Interviewer: The target is the Tat pathway signal sequence domain protein from Microbacterium esteraromaticum, possibly just one domain of it.

Target sequence: MSENEQTGISRRTVTKAMAWAVPAVAVASTVPFAAASYVPVELTGIACKEPGNPKYYRFQVVITNDNPYPVTVEFDQLDIEGVKRDVDPTSTTVPPNTKRTITIRAGLYGDSANGTATLYYTIDGVQSTAATGFNDLPPTTGGGAGCTLQTFPFQSDVAI

Starting nanobody, numbered sequentially along the chain: EVQLLESGGGLVQAGDSLRLSCAASGRIDDTWAFGWFRQAPGKEREFVAAIKWVNGRTYYADSVKGRFTISRDNAKNTVYLQMNSLKPEDTAIYYCAANSNPGYYNIKDAGSYDYWGQGTQVTVSS

Folding the sequences together gives this model.
Amino acid sequence: MSENEQTGISRRTVTKAMAWAVPAVAVASTVPFAAASYVPVELTGIACKEPGNPKYYRFQVVITNDNPYPVTVEFDQLDIEGVKRDVDPTSTTVPPNTKRTITIRAGLYGDSANGTATLYYTIDGVQSTAATGFNDLPPTTGGGAGCTLQTFPFQSDVAI
Amino acid sequence: EVQLLESGGGLVQAGDSLRLSCAASGRIDDTWAFGWFRQAPGKEREFVAAIKWVNGRTYYADSVKGRFTISRDNAKNTVYLQMNSLKPEDTAIYYCAANSNPGYYNIKDAGSYDYWGQGTQVTVSS
């Protein structure tokens, strides 16, 4: 099934520093589960190798929750060059109307500076993938300049 | 190829507990998900519970939350369904299922599962 359109999520690009949900009080109305659903999860291709011991890859993930309710994204595994690895953190819950940039970490048992990463993630029981290439990651012996908190914040939210 | 064998079904009274087992023979992969589905006479097969092998995360149908618990034993390649506070509405054939195809699936959808057990009958009398 090849349904990959960028449908329907129009960015009204007003950034709010503090997001809060305004509840729709239209009656005990339910939000249908089928209406809930498209929450893009993207690996940006921005990655680094952590200096020191133990060694980890960091990858930047962007999650766009344009729903009026919080969404939990479970990070199941990160496959780096065919080797599946545990991911830290294992999940994140993105507030309503929020774009979250979050760093995930996976163990470095090879040390390639180039390759492909595939994140297996689950929302509401539906597993999907997000993938990226990465290239020329800085060496860990060069002081680890690629793994800065400015580029790899623990988590950073922008209201949408 | 994997074969799934359910056991533990039976006839019980409302309020009783049962524990179903699903033994997987063959090679399984950490990326797999396992589920329990049930089918009552004249009804479509419905989702009951599921577990991801890699991390043990669990998912439940609303009708069984708080009463049923799915779990796994990695060493025995076995999935369990502990069913407490059984009701006559729980009467059904219970099937164990596995999804061997990571990536794009819905863990609650029977169509996502490519291996199925033969089923075990659970009958709850009032």
């Amino acid at each position: 099934m090849s349904e990959n359109e960028q449908t329907g999520i129009s960015r009204r690009t007003v950034t709010k520093a503090m997001a809060w949900a305004v509840p729709a009080v239209a009656v005990a109305s339910t939000v249908p589960f089928a209406a809930a659903s498209y929450v893009p999860v993207e690996l940006t291709g921005i990655a680094c190798k952590e200096p020191g011991n133990p060694k980890y890859y960091r990858f930047q993930v962007v999650i766009t929750n344009d729903n009026p309710y919080p969404v939990t994204v479970e990070f199941d595994q990160l496959d780096i060059e065919g080797v599946k690895r545990d991911v830290d953190p294992t999940s994140t819950t993105v507030p309503p109307n929020t774009k979250r940039t979050i760093t995930i970490r996976a163990g470095l048992y090879g040390d390639s500076a180039n390759g492909t990463a595939t994140l297996y993630y689950t929302i509401d029981g539906v597993q999907s993938t997000a993938a990226t290439g990465f290239n020329d990651l800085p060496p860990t012996t060069g002081g680890g300049a690629g793994c800065t908190l400015q580029t790899f914040p623990f988590q950073s939210d922008v209201a949408i | 190829e994997v074969q799934l064998l359910e056991s533990g079904g039976g006839l019980v009274q409302a309020g009783d507990s049962l524990r179903l087992s699903c033994a997987a023979s063959g090679r399984i992969d950490d990326t797999w998900a396992f589920g329990w589905f049930r089918q009552a006479p004249g009804k479509e097969r419905e989702f009951v519970a599921a577990i991801k092998w890699v991390n043990g995360r669990t998912y439940y149908a609303d009708s069984v939350k708080g009463r049923f618990t799915i779990s796994r034993d990695n060493a025995k390649n076995t999935v369990y369904l502990q069913m407490n506070s059984l009701k006559p509405e729980d009467t059904a054939i219970y099937y164990c299922a596995a999804n061997s195809n990571p990536g794009y699936y819905n863990i609650k959808d029977a169509g996502s599962y490519d291996y199925w057990g033969q089923g075990t009958q659970v009958t709850v009398s009032s």

Designer: All structures and binding changes here are computed by a model for each variant, not measured.

Interviewer: Is the nanobody's Pro102Leu mutant likely to gain or lose affinity?

Designer: Likely to lose a great deal. Pro102, in CDR3, rests against the target's Tyr120, and with leucine the model finds no convincing way to dock the binder. Leucine may be too bulky there, or may alter the loop's shape.

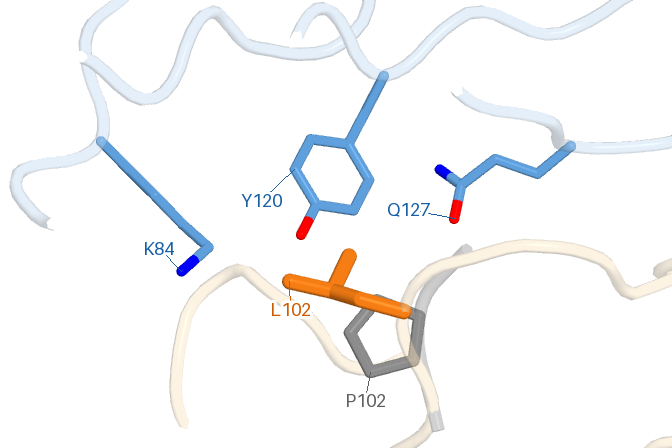
Pro102Leu overlaid on the earlier pose near target Lys84, Tyr120 and Gln127, with the old side chain gray, the new one orange and target residues blue. Dashes in these pictures mark polar contacts in a single prediction; the text goes by what most predictions agree on, which may be fewer bonds.

Interviewer: What is the predicted consequence of Tyr104Ile with Tyr105Phe?

Designer: Decline, and a steep one. In CDR3, Tyr104 lies against the target's Ser128 and hydrogen-bonds to Thr129, while Tyr105 pairs backbones with target Gln127 and packs against it. The mutant has no reliable pose. Both hydroxyls and one ring disappear together, so neither edit can take the blame alone.

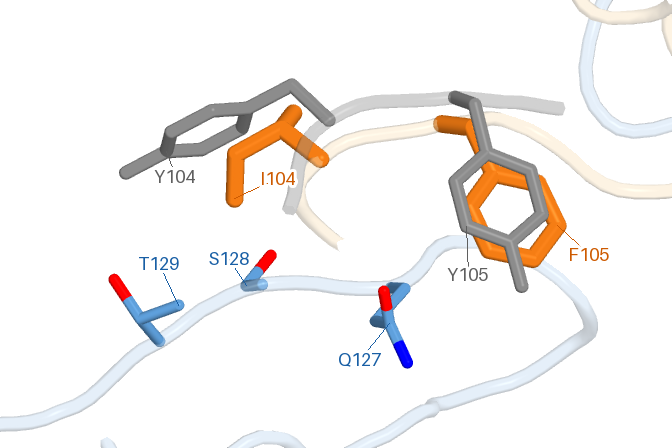
Tyr104Ile and Tyr105Phe beside target Gln127, Ser128 and Thr129.

Interviewer: Do Tyr59His and Pro102Asp together improve predicted binding?

Designer: No, it stays about the same. Tyr59, in CDR2, hydrogen-bonds to the target's Glu74 and packs against Glu74 and Gly125; histidine only grazes them. Asp102 likewise just brushes target Tyr120. The binder shifts, and its Arg57 loses a salt bridge to target Asp76, but its Lys52 and Tyr105 gain hydrogen bonds to target Gln127, which may compensate. The starting design remains the current lead.

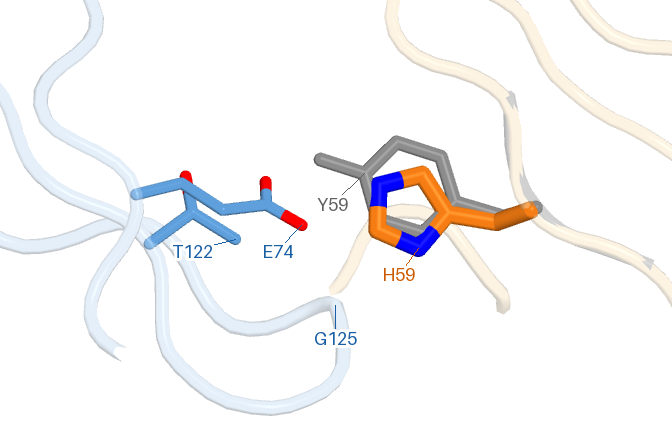
Tyr59His near target Glu74, Thr122 and Gly125, with the old binder overlaid on the new pose.

Interviewer: Suppose Tyr105Ser and Ile107Tyr are present. Is the binder expected to be poorer?

Designer: Yes, far poorer, with no dependable pose. These CDR3 positions normally pair backbones with the target's Gln127 and Gly125, respectively, and pack against them. Shrinking one side chain while enlarging the other could upset that close fit.

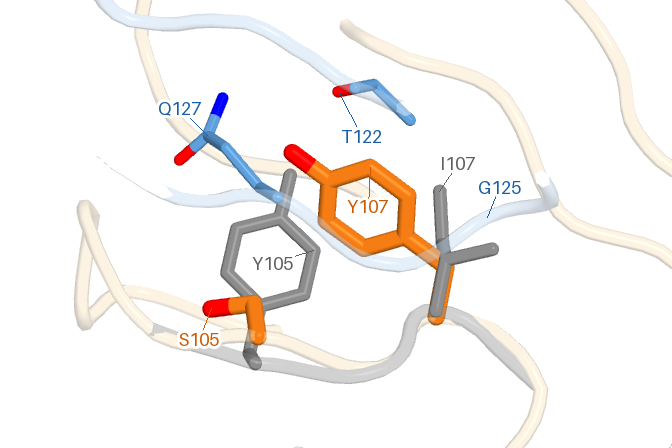
Ile107Tyr and Tyr105Ser overlaid on the earlier pose near target Thr122, Gly125 and Gln127.

Interviewer: Is affinity likely to rise or fall with Val54Ile and Tyr104Pro?

Designer: Likely to fall sharply. Val54, in CDR2, touches the target's Gln77, and Tyr104 contacts target Ser128 and Thr129. The mutant cannot be placed with confidence. Proline removes a ring and a backbone NH beside the target's strand, a plausible cause, though the larger isoleucine may contribute.

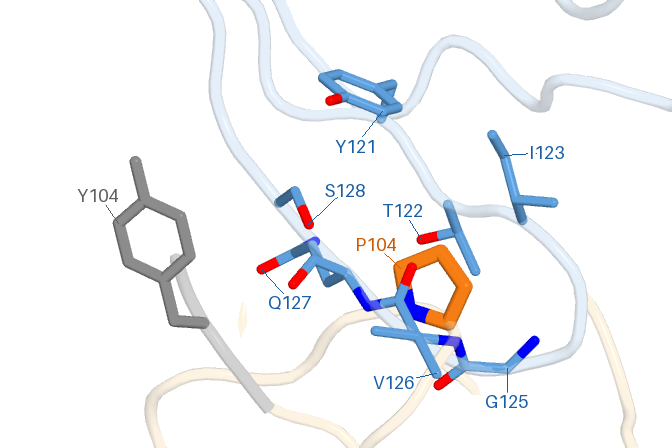
Tyr104Pro overlaid on the earlier pose near target Val126, Gln127 and Ser128.

Interviewer: Give me a verdict on the modelled effect of Lys108Arg.

Designer: Improvement. Lys108, in CDR3, hardly reaches Asp124 in a target loop. Arginine forms a salt bridge with that residue and hydrogen-bonds to its backbone, presumably because its longer, branched tip offers more donors. The pose shifts, costing the binder's Lys52 and Arg57 some contacts with target Asp76 and Thr90, yet this mutant becomes the current lead.

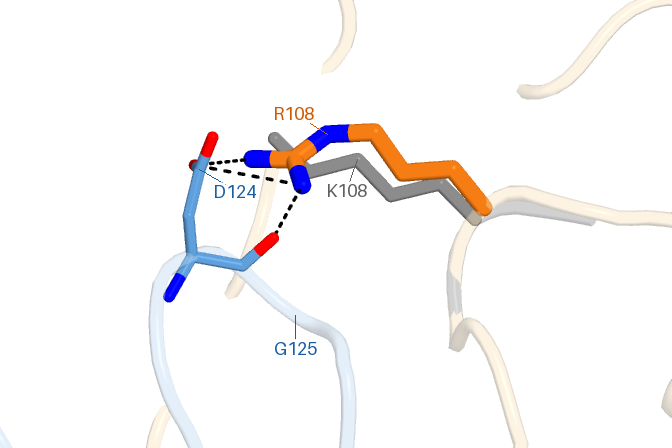
Lys108Arg beside target Asp124 and Gly125.

Interviewer: Does adding Tyr104Arg and Ile107Val make it bind better in the model?

Designer: No, worse. In the current lead, Tyr104 packs against the target's Asn4 and Val126, whereas arginine only skims target Gln127 as the pose shifts. Val107 keeps isoleucine's backbone bond and packing with target Gly125. The lost aromatic packing looks the likelier cause, though the edits come together. Neither is kept.

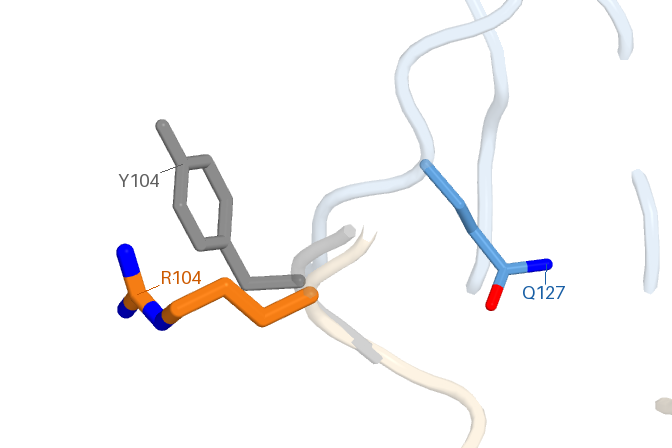
Tyr104Arg near target Gln127, with the old binder overlaid on the new pose.

Interviewer: Suppose it carries Gly103Pro and Ile107Val. Is it predicted to be a poorer binder?

Designer: No, a better one. Gly103's backbone hydrogen-bonds to the target's Gln127; proline gives that up and touches the target only lightly. Val107 still holds target Gly125. The binder resettles: its Lys52 loses the salt bridge to target Glu74 but gains packing on Asp76 and a hydrogen bond to Gln127, and its Asn55 bonds to target Asp76. Proline may stiffen CDR3 helpfully, but the credit belongs to the pair, and both join the current lead.

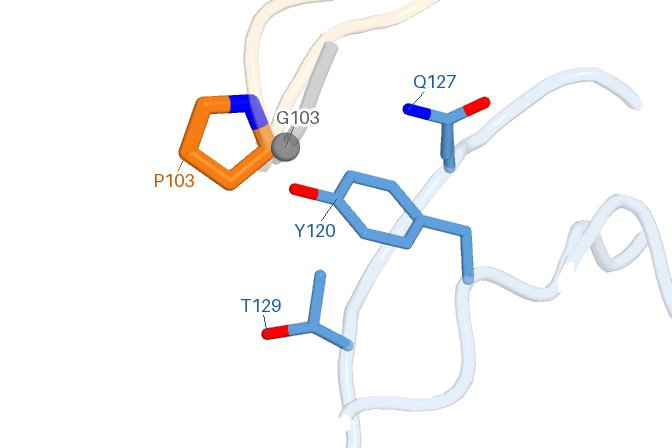
Gly103Pro near target Tyr120, Gln127 and Thr129, with the old binder overlaid on the new pose.

Interviewer: Would you expect a gain or loss of affinity from Lys52Leu with Asn106Thr?

Designer: A heavy predicted loss, without a credible pose. Lys52, in CDR2, makes a salt bridge to the target's Asp76 and hydrogen bonds to Thr122 and Gln127, and leucine's side chain can do none of that. Asn106, in CDR3, packs against target Val126, so its replacement could matter too.

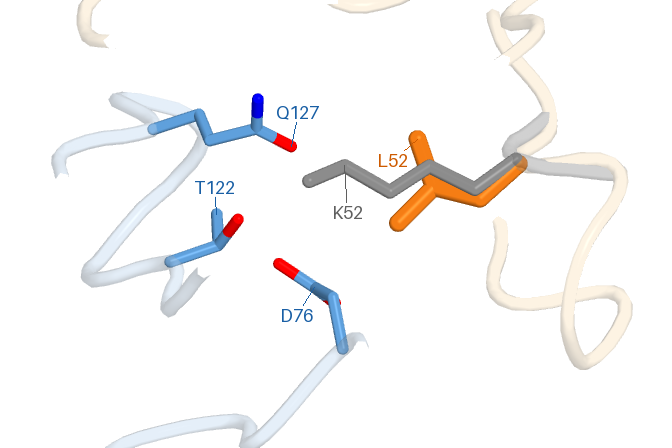
Lys52Leu overlaid on the earlier pose near target Asp76, Thr122 and Gln127.

Interviewer: What verdict describes the computed effect of Pro102Leu with Arg108Asp?

Designer: Decline, a large one. Pro102's backbone now bonds to the target's Gln127, and Arg108 grips target Asp124; the mutant finds no trustworthy pose. Aspartate at 108 would face a like charge, but Pro102Leu alone is already damaging in the starting design, so repulsion need not be the cause.

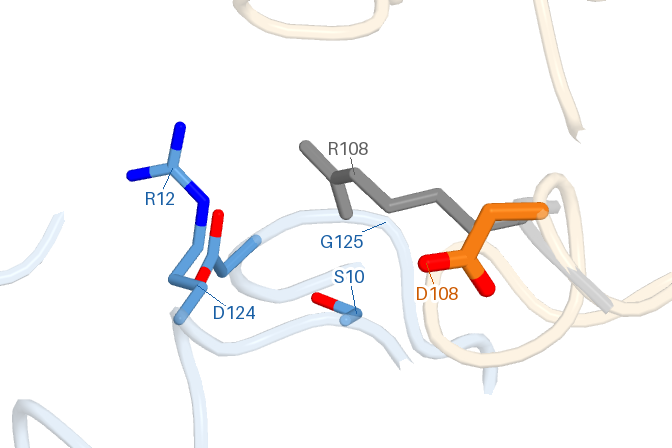
Arg108Asp overlaid on the earlier pose near target Ser10, Arg12, Asp124 and Gly125.

Interviewer: Does Tyr105His alone raise predicted binding?

Designer: No, it drops a long way. Tyr105 pairs backbones with the target's Gln127 and packs against it, and with histidine no clear docking emerges. A smaller, more polar ring seems a poor substitute.

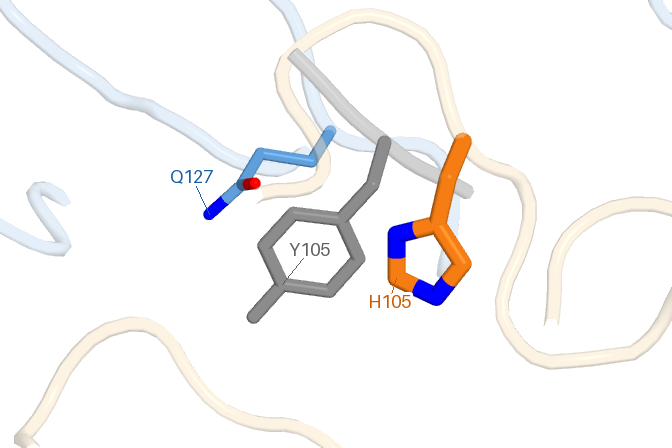
Tyr105His beside target Gln127.

Interviewer: Suppose it is Tyr105Ser instead. Is the modelled binder poorer?

Designer: Yes, much poorer. Serine keeps the backbone pairing with the target's Gln127 and adds a hydrogen bond, but loses the packing. The pose shifts, and the binder's Asn99 and Tyr104 gain bonds to target Gln127 while its Pro102 loses one. Extra hydrogen bonds apparently cannot replace the ring.

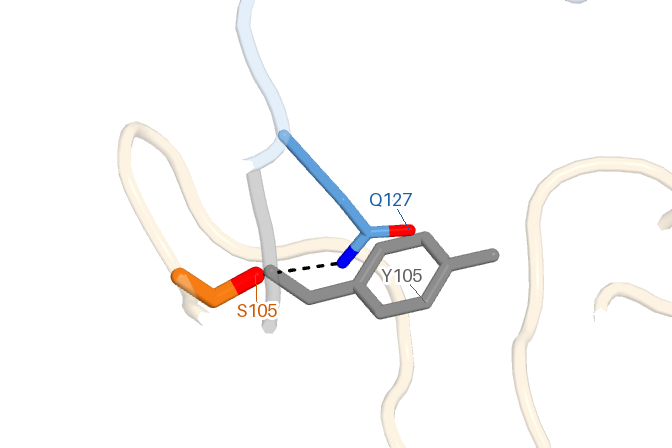
Tyr105Ser beside target Gln127.

Interviewer: Is Tyr105Trp likely to gain or lose affinity?

Designer: Likely to lose a lot. Tyrosine's snug contact with the target's Gln127 gives way to an uncertain pose. With smaller and larger replacements both faring badly, I infer that the site favors tyrosine's particular size and shape. Tyr105 stays.

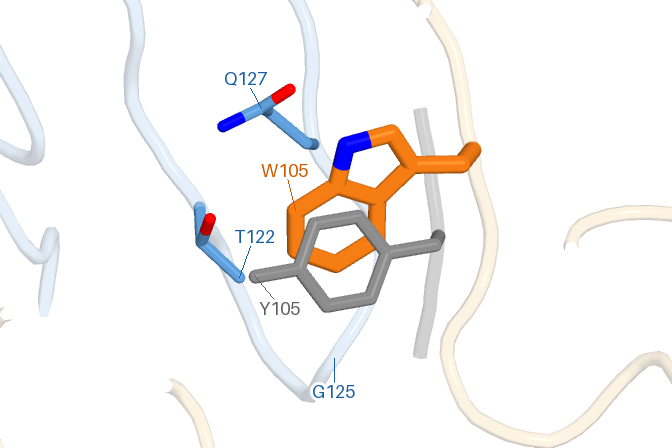
Tyr105Trp beside target Thr122, Gly125 and Gln127.

Interviewer: What is predicted for Thr31Ile with Val107Ile?

Designer: Decline, and a marked one. Thr31, in CDR1, packs against the target's Lys84; isoleucine makes no lasting contact, though the binder's Trp32 moves onto target Lys84 and Gln127. Ile107 holds target Gly125 just as valine does, while the binder's Lys52 and Asn101 lose hydrogen bonds to target Gln127. Earlier leads accommodate Ile107, which casts suspicion on position 31 without isolating it.

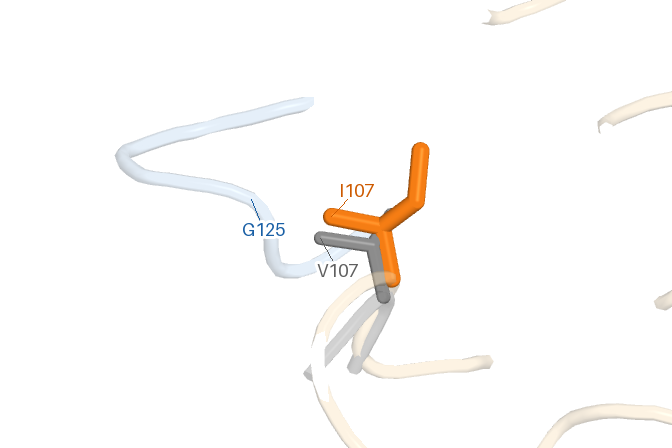
Val107Ile beside target Gly125.

Interviewer: Does Val54Ala make the binder bind better in the prediction?

Designer: Yes, predicted binding goes up, and this mutant becomes the current lead. Val54 only brushes the target's Asp76 and Asp86, alanine has no consistent contact, and the binder's Asn55 loses its bond to target Asp76. The contacts don't explain the gain. Perhaps less hydrophobic bulk suits that acidic neighborhood.

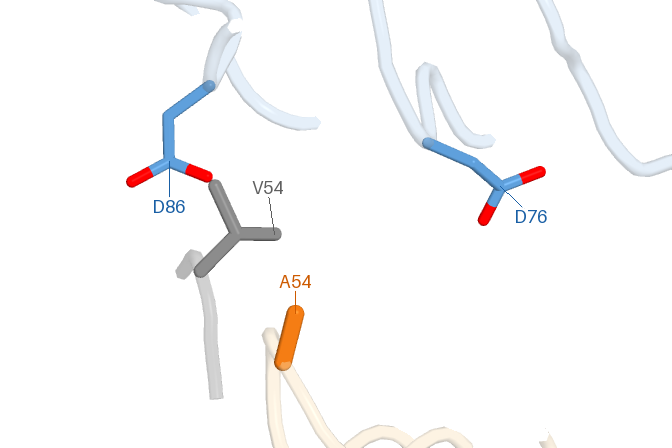
Val54Ala near target Asp76 and Asp86.

Interviewer: Suppose Tyr59Arg is present. Would you predict a poorer binder?

Designer: Yes, considerably poorer, with no settled pose. Tyr59 hydrogen-bonds to the target's Glu74 and lies against Glu74 and Gly125. Arginine offers a complementary charge, but histidine is tolerated here in a double mutant, so a compact ring may fit better than a long, flexible chain.

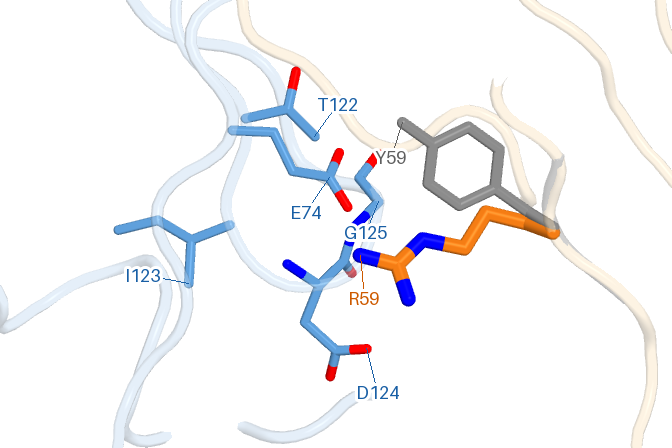
Tyr59Arg overlaid on the earlier pose near target Glu74, Thr122, Asp124 and Gly125.

Interviewer: Is Val107Lys likely to strengthen or weaken binding?

Designer: Likely to weaken it greatly. Valine packs against the target's Gly125 while their backbones hydrogen-bond, and the lysine mutant has no convincing placement. Since valine and isoleucine both fit, the spot probably favors a short, branched, nonpolar side chain.

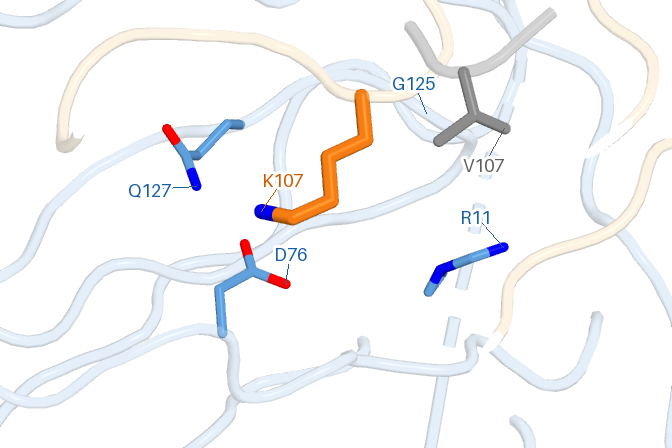
Val107Lys beside target Arg11, Asp76, Gly125 and Gln127.

Interviewer: Which design comes out best overall?

Designer: The one carrying Val54Ala, Gly103Pro, Ile107Val and Lys108Arg. It is predicted to bind far better than the starting nanobody, with a confidently modelled interface.

Its sequence: EVQLLESGGGLVQAGDSLRLSCAASGRIDDTWAFGWFRQAPGKEREFVAAIKWANGRTYYADSVKGRFTISRDNAKNTVYLQMNSLKPEDTAIYYCAANSNPPYYNVRDAGSYDYWGQGTQVTVSS

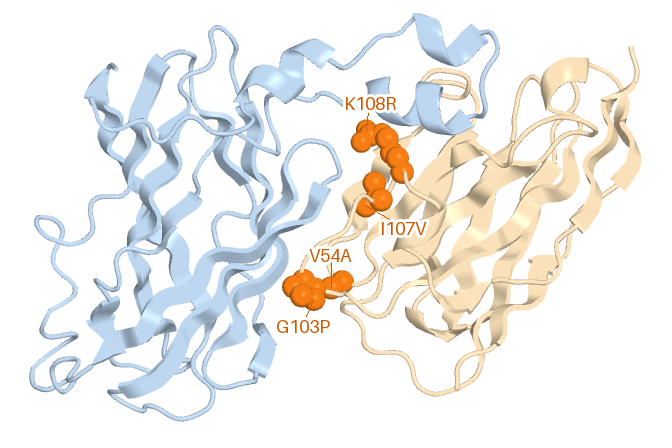
The whole final complex, with the target pale blue, the binder pale orange and side chains that differ from the start as orange spheres.

Interviewer: What does this target want from a binder?

Designer: The predictions favor a CDR3 lying along the target's Asp124 to Thr129 stretch, with binder positions 105 and 107 pairing backbones with target Gln127 and Gly125. On the binder, they favor tyrosine at 105, a small branched hydrophobe at 107, and arginine at 108 for target Asp124. Tyr104 also seems worth keeping, as does Pro103 together with Val107.

In CDR2, they favor Lys52 and Arg57 facing the target's acidic Asp76 and Glu74, a ring at binder position 59, and a small residue at 54.

They disfavor leucine at binder position 102, histidine, serine or tryptophan at 105, and long positive side chains at 59 or 107. Removing the positive charge at 52 or 108 also looks risky, although that evidence comes only from double mutants.